Changing a nanobody one trial at a time against a LytTR family regulator

The starting design is a nanobody whose three binding loops sit against a helix and a neighbouring strand of its target, a LytTR family transcriptional regulator from Emticicia. All structures and binding effects here come from computation, not measurement.

Target sequence: MNANFNIKNDNLVRVGGHKKFNPSIIVLMEADINYTKVHLNSGKVIYVATNLKKLEERLATNVSFFRSHRSFIINLNHVINTCGEDTIQLANNKTVLVARRRKEALVQKLACLKMAV

Starting design: QVQLQESGGGLVQAGGSLRLSCAASGRTFRVFGMGWFRQAPGKEREFVATVNLVFGKAVYADFVKGRFTLSRDNAKNMVYLQMNSLKPEDTAVYYCGAKDLFGSGLRPGGYAYWGQGTQVTVSS

Residues are numbered sequentially along each chain, not by an antibody scheme. The binder's CDR1 follows the target helix: Arg30 forms a salt bridge with Glu104, Phe32 rests on Val107, Leu110 and Ala111, and the loop's backbone hydrogen-bonds to Lys114. From CDR2, Val54 and Phe55 meet the target around Leu110. From CDR3, Leu101 and Phe102 lie between helix and strand, while Gly103 bonds to the backbone of target Gly84. Each trial is compared with the working design, the best so far.

Trial 1 combines V54A and K57Y in CDR2 with D100G in CDR3. Val54 rests on target Leu110 and Lys114, while Lys57 and Asp100 have no steady contact. If the binder takes on these changes, its engagement with the target will likely be enhanced. Ala54 only grazes Leu110, Gly100 stays out of contact, and Tyr57 lies against target Ile80 and Asn81. The ring's new foothold may help, but the credit cannot be divided. All three changes enter the working design.

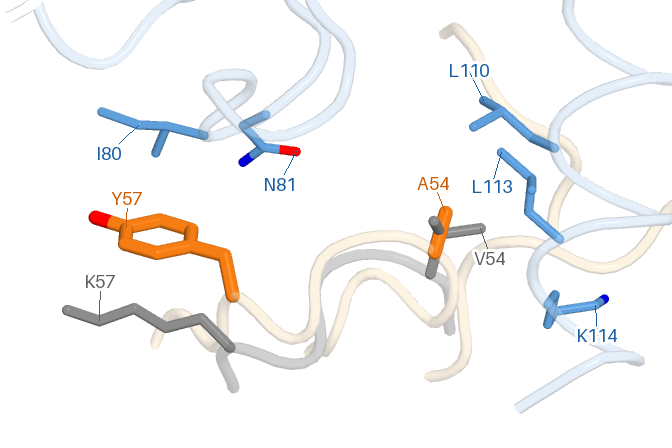
V54A and K57Y near target Ile80, Asn81, Leu110 and Lys114, with old side chains gray, new ones orange and target residues blue. In every panel, a dashed line is a polar contact in that particular model; some don't hold up in repeat predictions, and the text doesn't count them.

Trial 2 brings F29S, Y57K and L101I. In the working design, Phe29 only brushes target Ala111 and Lys114, and Tyr57 covers Ile80 and Asn81. Leu101 touches Thr82, Leu106, Val107 and Leu110, with a backbone hydrogen bond to Thr82. The short version for this set: likely worse binding. Ser29 remains marginal, Lys57 loses the strand, and Ile101 keeps its backbone bond but fits only against Leu110. These losses plausibly outweigh new contacts from binder Leu53 and Asn74 to target Lys114. The set is dropped.

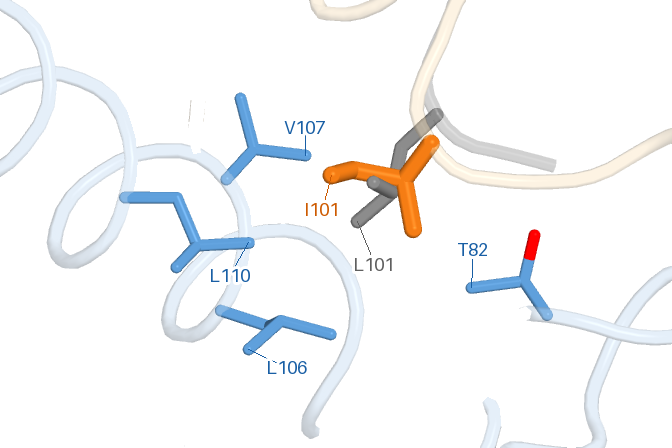
L101I beside target Thr82, Leu106, Val107 and Leu110.

Trial 3 is G103S, at the CDR3 glycine that bonds backbone to backbone with target Gly84. Probably, G103S leaves the binder holding the target less tightly. Ser103 makes no steady contact, although binder Phe102 gains one with target Leu106. Glycine allows close approaches and backbone angles that other residues resist, and this bond may need that freedom. Gly103 stays.

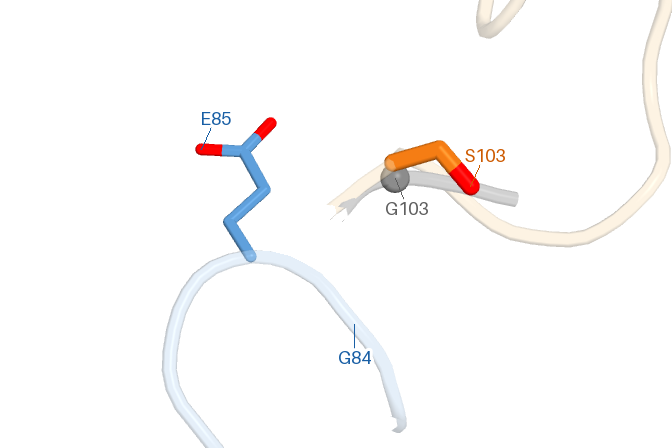
G103S beside target Gly84 and Glu85.

Trial 4 tests F29S alone, replacing the CDR1 ring that brushes target Ala111 and Lys114. F29S makes predicted binding stronger. Ser29 touches those residues just as lightly, but binder Asn52 gains a hydrogen bond to target Thr82. Shedding a bulky, little-used ring may let the binder settle better, though the local contacts do not explain the gain. F29S is kept, and the setback in trial 2 now points toward Y57K, L101I or both.

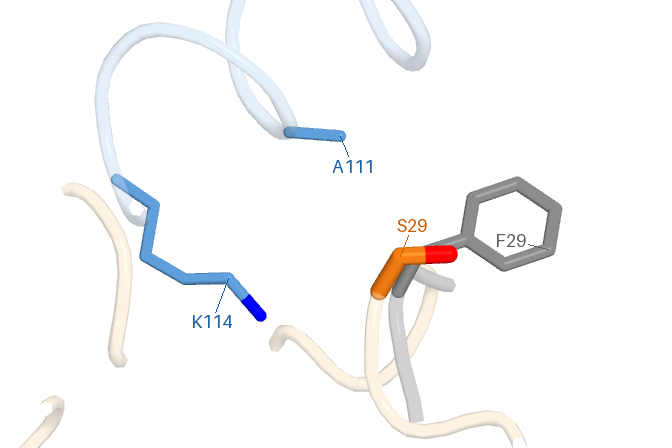
F29S beside target Ala111 and Lys114.

Trial 5 is S104T, at a CDR3 serine with no steady target contact. If the binder takes on S104T, its engagement with the target will likely be preserved. Thr104 makes no steady contact either, so its extra methyl group presumably has nothing to act on. The working design keeps serine.

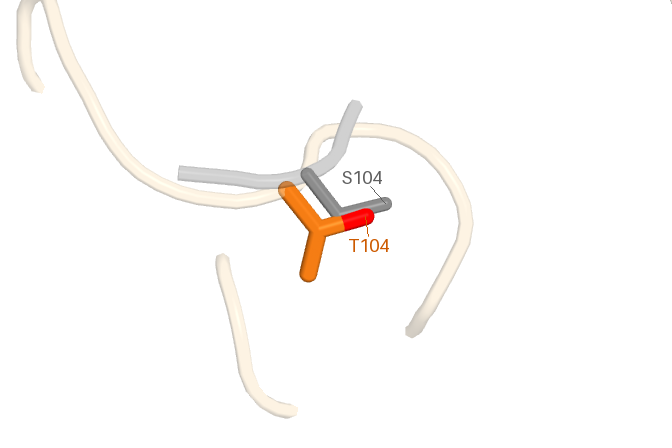
S104T, with no target residue close enough to be drawn.

Trial 6, Y57R, replaces the ring lying on target Ile80 and Asn81. The short version for Y57R: likely worse binding. Arg57 retains only Ile80, and binder Asn52 loses its hydrogen bonds to target Asn81 and Thr82. A long, flexible, charged side chain seems a poor match for this uncharged stretch of strand, as lysine's lack of contact also suggests. The change is dropped.

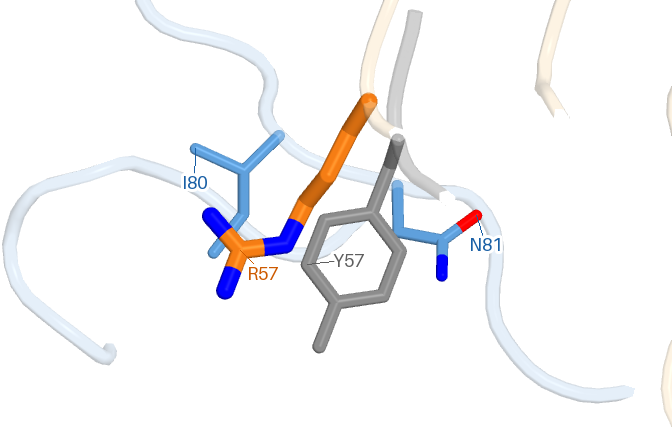
Y57R beside target Ile80 and Asn81.

Trial 7 is F102L. In CDR3, Phe102 spreads across target Thr82, Glu85, Asp86, Val98 and Lys103. Probably, F102L leaves the binder holding the target far less tightly. The variant cannot be placed reliably on the target, so there are no new contacts to read. Leucine is also hydrophobic, which suggests that the site needs the breadth of a flat ring as well. Phe102 stays.

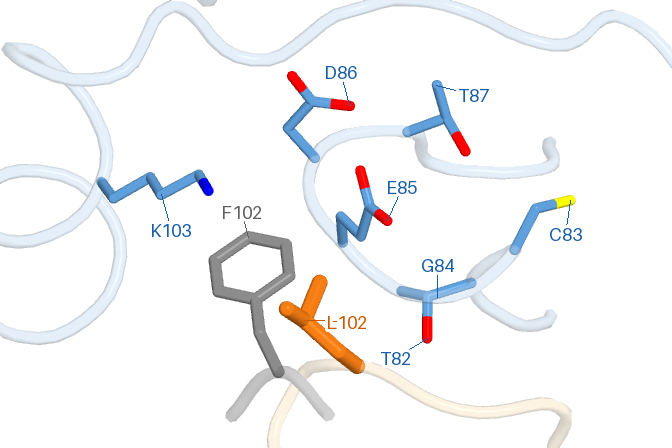
F102L with target Thr82 through Thr87 and Lys103.

Trial 8, A54I, enlarges a CDR2 residue that now rests on target Leu110. A54I makes predicted binding much weaker. Ile54 meets Lys114 instead, binder Phe55 picks up target Ile80 and Asn81, and binder Asn52 loses its bonds to the strand. The branched side chain probably crowds the helix and displaces the loop. Alanine is retained.

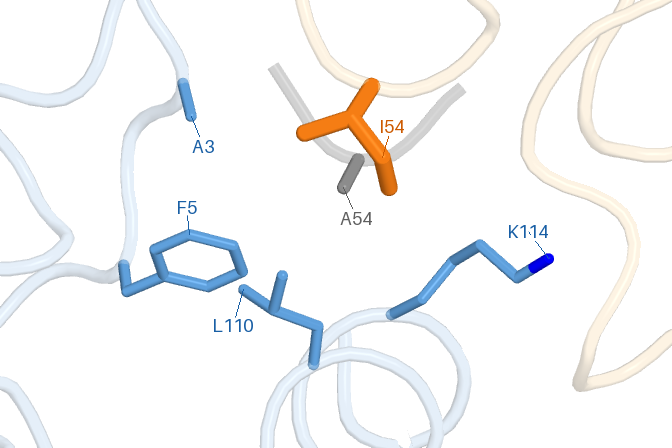
A54I among target Ala3, Phe5, Leu110 and Lys114.

Trial 9 is S29G, removing the side chain of a residue in light contact with target Ala111 and Lys114. If the binder takes on S29G, its hold on the target will likely be about the same. Gly29 skims the same residues. The serine hydroxyl therefore seems dispensable, and the earlier gain probably came from removing the ring. Ser29 remains in the working design.

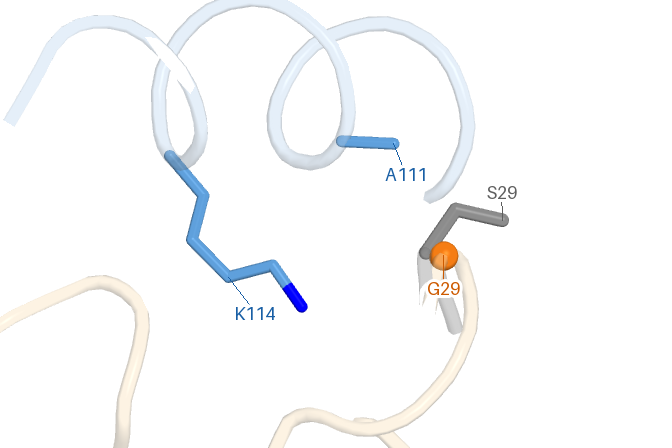
S29G beside target Ala111 and Lys114.

Trial 10, G103N, returns to the glycine bonded to target Gly84. The short version for G103N: likely worse binding. Asn103 has no steady contact, binder Asn52 loses its bond to target Thr82, and binder Phe55 leaves target Phe5. As with serine, adding a side chain appears to cost the backbone bond, and the amide supplies no replacement. Glycine stays.

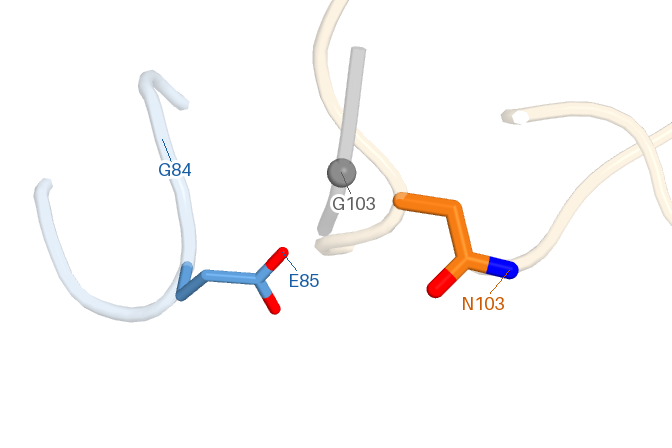
G103N beside target Gly84 and Glu85.

Trial 11 is F55H, at the CDR2 ring nestled against target Phe5, Val79 and Leu110. Probably, F55H leaves the binder with a much looser hold on the target. No dependable bound arrangement emerges. Histidine is aromatic but smaller and more polar, and its ring nitrogens would likely lack partners among these hydrophobic residues. The change is dropped.

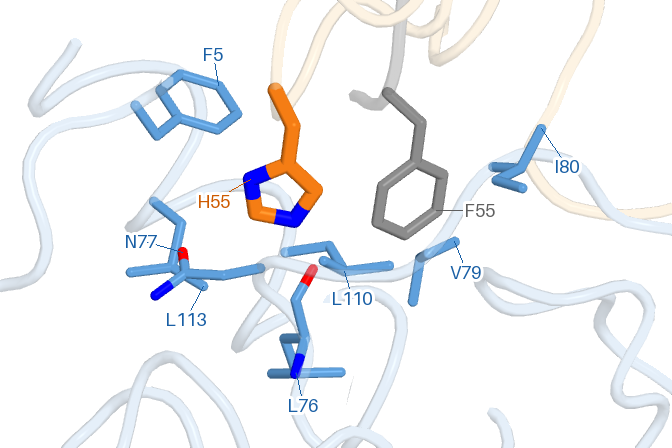
F55H among target residues including Phe5, Leu76, Val79 and Leu110.

Trial 12, Y57T, again replaces the tyrosine covering target Ile80 and Asn81. Y57T makes predicted binding stronger. Thr57 keeps both contacts and adds a hydrogen bond to the backbone of Ile80. Threonine carries its hydroxyl close to its own main chain, which apparently suits a strand this near: it can lie against the surface and bond to it at once. Y57T joins the working design.

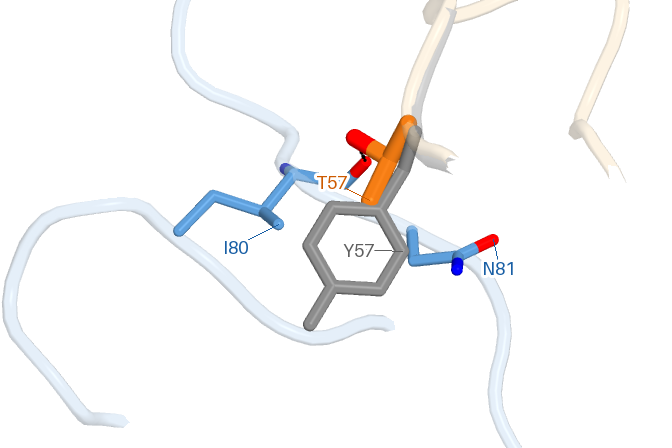
Y57T beside target Ile80 and Asn81.

Trial 13 combines R30T, L101Y and F102S. Arg30 pairs with target Glu104 and leans on Val107, while Leu101 and Phe102 fill the space between helix and strand. If the binder takes on this set, its engagement with the target will likely be severely impaired. Thr30 loses contact, Tyr101 keeps its backbone bond but gives up Leu106, and Ser102 merely grazes Gly84. The binder shifts, and its Asn52 and Thr57 lose their hydrogen bonds to the strand. Losing the ring is a likely contributor, given trial 7, but no single change can be blamed. None is kept.

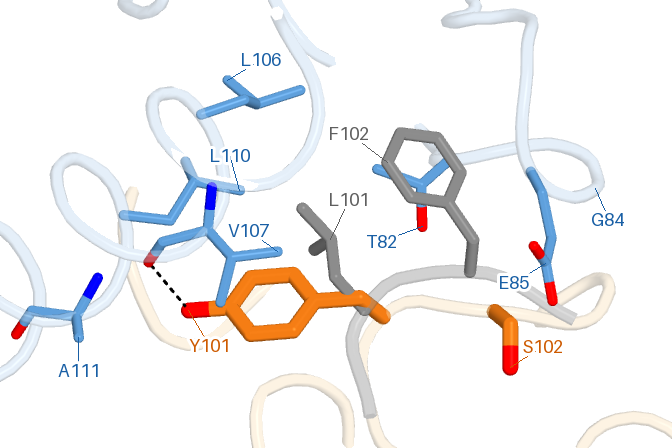
L101Y and F102S near target Thr82, Gly84, Leu106, Val107 and Leu110.

Trial 14 brings R30S, T57R and A58K. Arg30 holds the salt bridge to target Glu104, Thr57 bonds to Ile80, and Ala58 has no steady contact. The short version for these changes: likely much worse binding. Ser30 and Lys58 make no steady contact, and Arg57 touches only Asn81. Binder Thr28 and Asn52 also lose their hydrogen bonds to the target. Loosening the hold on helix and strand together probably explains the drop, and the set is discarded.

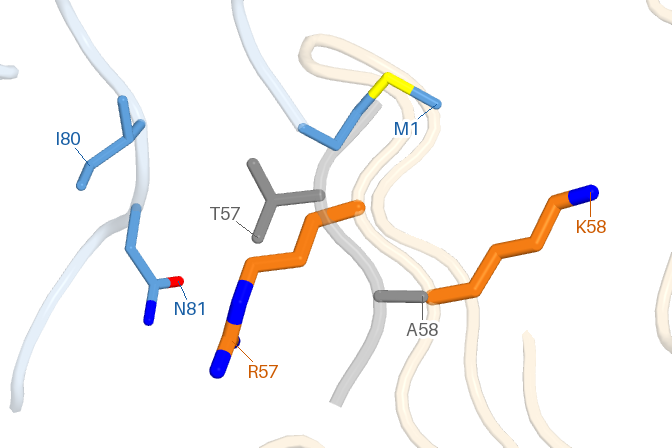
T57R and A58K near target Met1, Ile80 and Asn81.

Trial 15 combines N52D, F102A and G103M. Asn52 hydrogen-bonds to target Asn81 and Thr82, Phe102 reaches from the strand to Lys103 and Leu106, and Gly103 bonds to Gly84. Probably, these changes leave the binder holding the target far less tightly. Its position on the target becomes uncertain. Aspartate lacks asparagine's hydrogen-bond donor, alanine lacks the ring, and methionine adds bulk where glycine fitted. Any of these could contribute, and all are dropped.

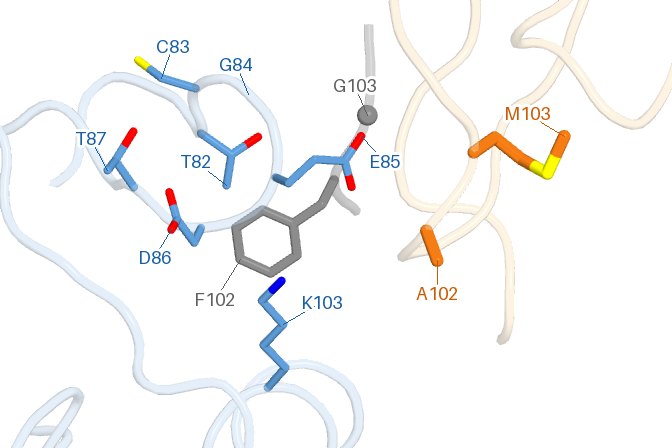
F102A and G103M laid onto the working design's pose, with target Thr82 through Thr87 and Lys103.

Trial 16, F55Y, adds a hydroxyl to the ring resting on target Val79 and Leu110. F55Y makes predicted binding much weaker. Tyr55 keeps those contacts, reaches Leu113 and hydrogen-bonds to the backbone of Leu76. However, binder Ala54 loses target Leu110, and binder Phe102 loses Thr82 and Asp86. Accommodating the hydroxyl seems to pull other residues out of place, so a new bond can cost more than it brings. Phe55 stays.

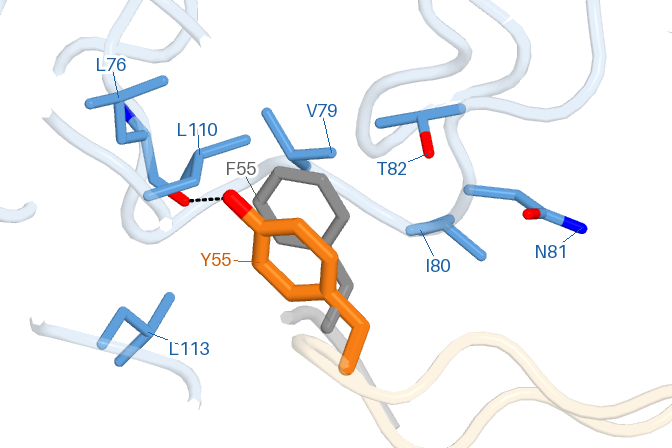
F55Y among target residues including Leu76, Val79, Leu110 and Leu113.

Trial 17 is A54G, removing the methyl group that touches target Leu110. If the binder takes on A54G, its engagement with the target will likely be greatly impaired. Gly54 only skims target Asn2, Asn4 and Phe5. Binder Asn52 loses its bond to Thr82, and Thr57 slips off Asn81. Together with the isoleucine result, this suggests that a methyl is enough to seat the loop without crowding it. Ala54 is retained.

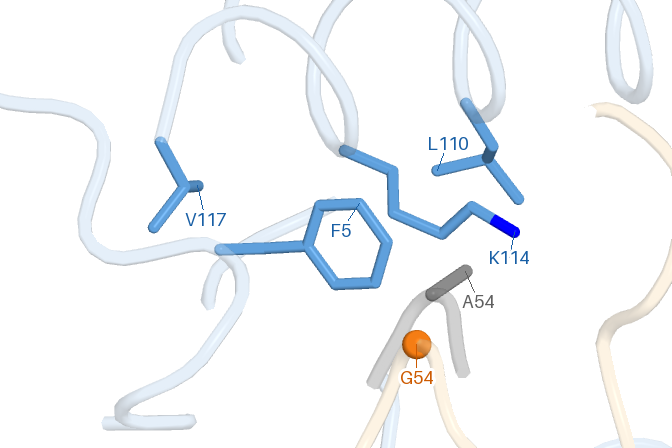
A54G near target Phe5, Leu110, Lys114 and Val117.

Trial 18 is L101N. Leu101 bonds through its backbone to target Thr82 and fits against Leu106, Val107 and Leu110. The short version for L101N: likely much worse binding. Asn101 only brushes Val107, the binder shifts, and its Asn52 and Ala54 lose their holds. Asparagine resembles leucine in outline, but a polar amide is probably unwelcome on this hydrophobic face. The change is dropped.

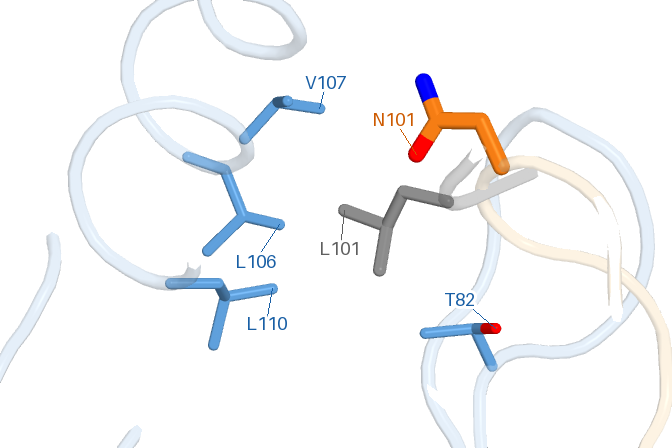
L101N beside target Thr82, Leu106, Val107 and Leu110.

The best design overall is the one from trial 12, which differs from the start by F29S, V54A, K57T and D100G. It is predicted to bind far better than the starting design, and its interface is modelled with confidence.

Final design: QVQLQESGGGLVQAGGSLRLSCAASGRTSRVFGMGWFRQAPGKEREFVATVNLAFGTAVYADFVKGRFTLSRDNAKNMVYLQMNSLKPEDTAVYYCGAKGLFGSGLRPGGYAYWGQGTQVTVSS

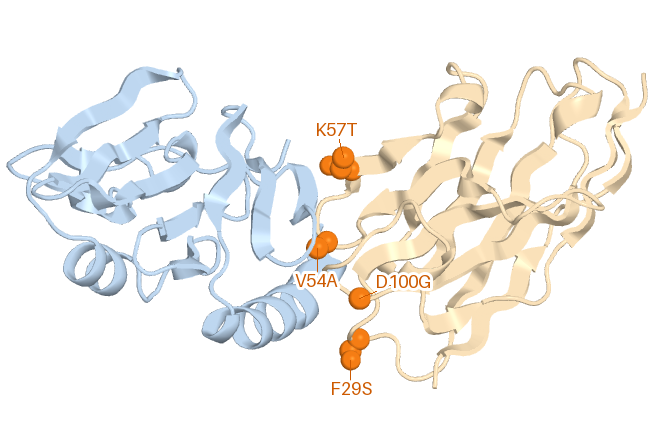
The whole final complex, with the target pale blue, the binder pale orange and side chains that differ from the start as orange spheres.

Against the hydrophobic face of the target helix, the predictions favor leucine at binder position 101, with phenylalanine at 102 spanning helix and strand. Around target Val79 and Leu110, they favor phenylalanine at 55 and alanine at 54. Along the strand and adjoining loop, they favor compact hydrogen-bonding partners: threonine at 57, glycine at 103 for its backbone bond, and probably asparagine at 52, whose bonds often vanish in variants predicted to bind less well.

In CDR1, the predictions favor a small residue at 29. Arg30's salt bridge, Phe32's contact with the helix and the backbone bonds to target Lys114 look worth preserving, though none is tested alone. The value of Gly100 is likewise unresolved, while position 104 accepts serine or threonine. The predictions argue against polar groups at 55 or 101, a smaller side chain at 102, long positive side chains at 57, an added side chain at 103, and either isoleucine's bulk or glycine's gap at 54.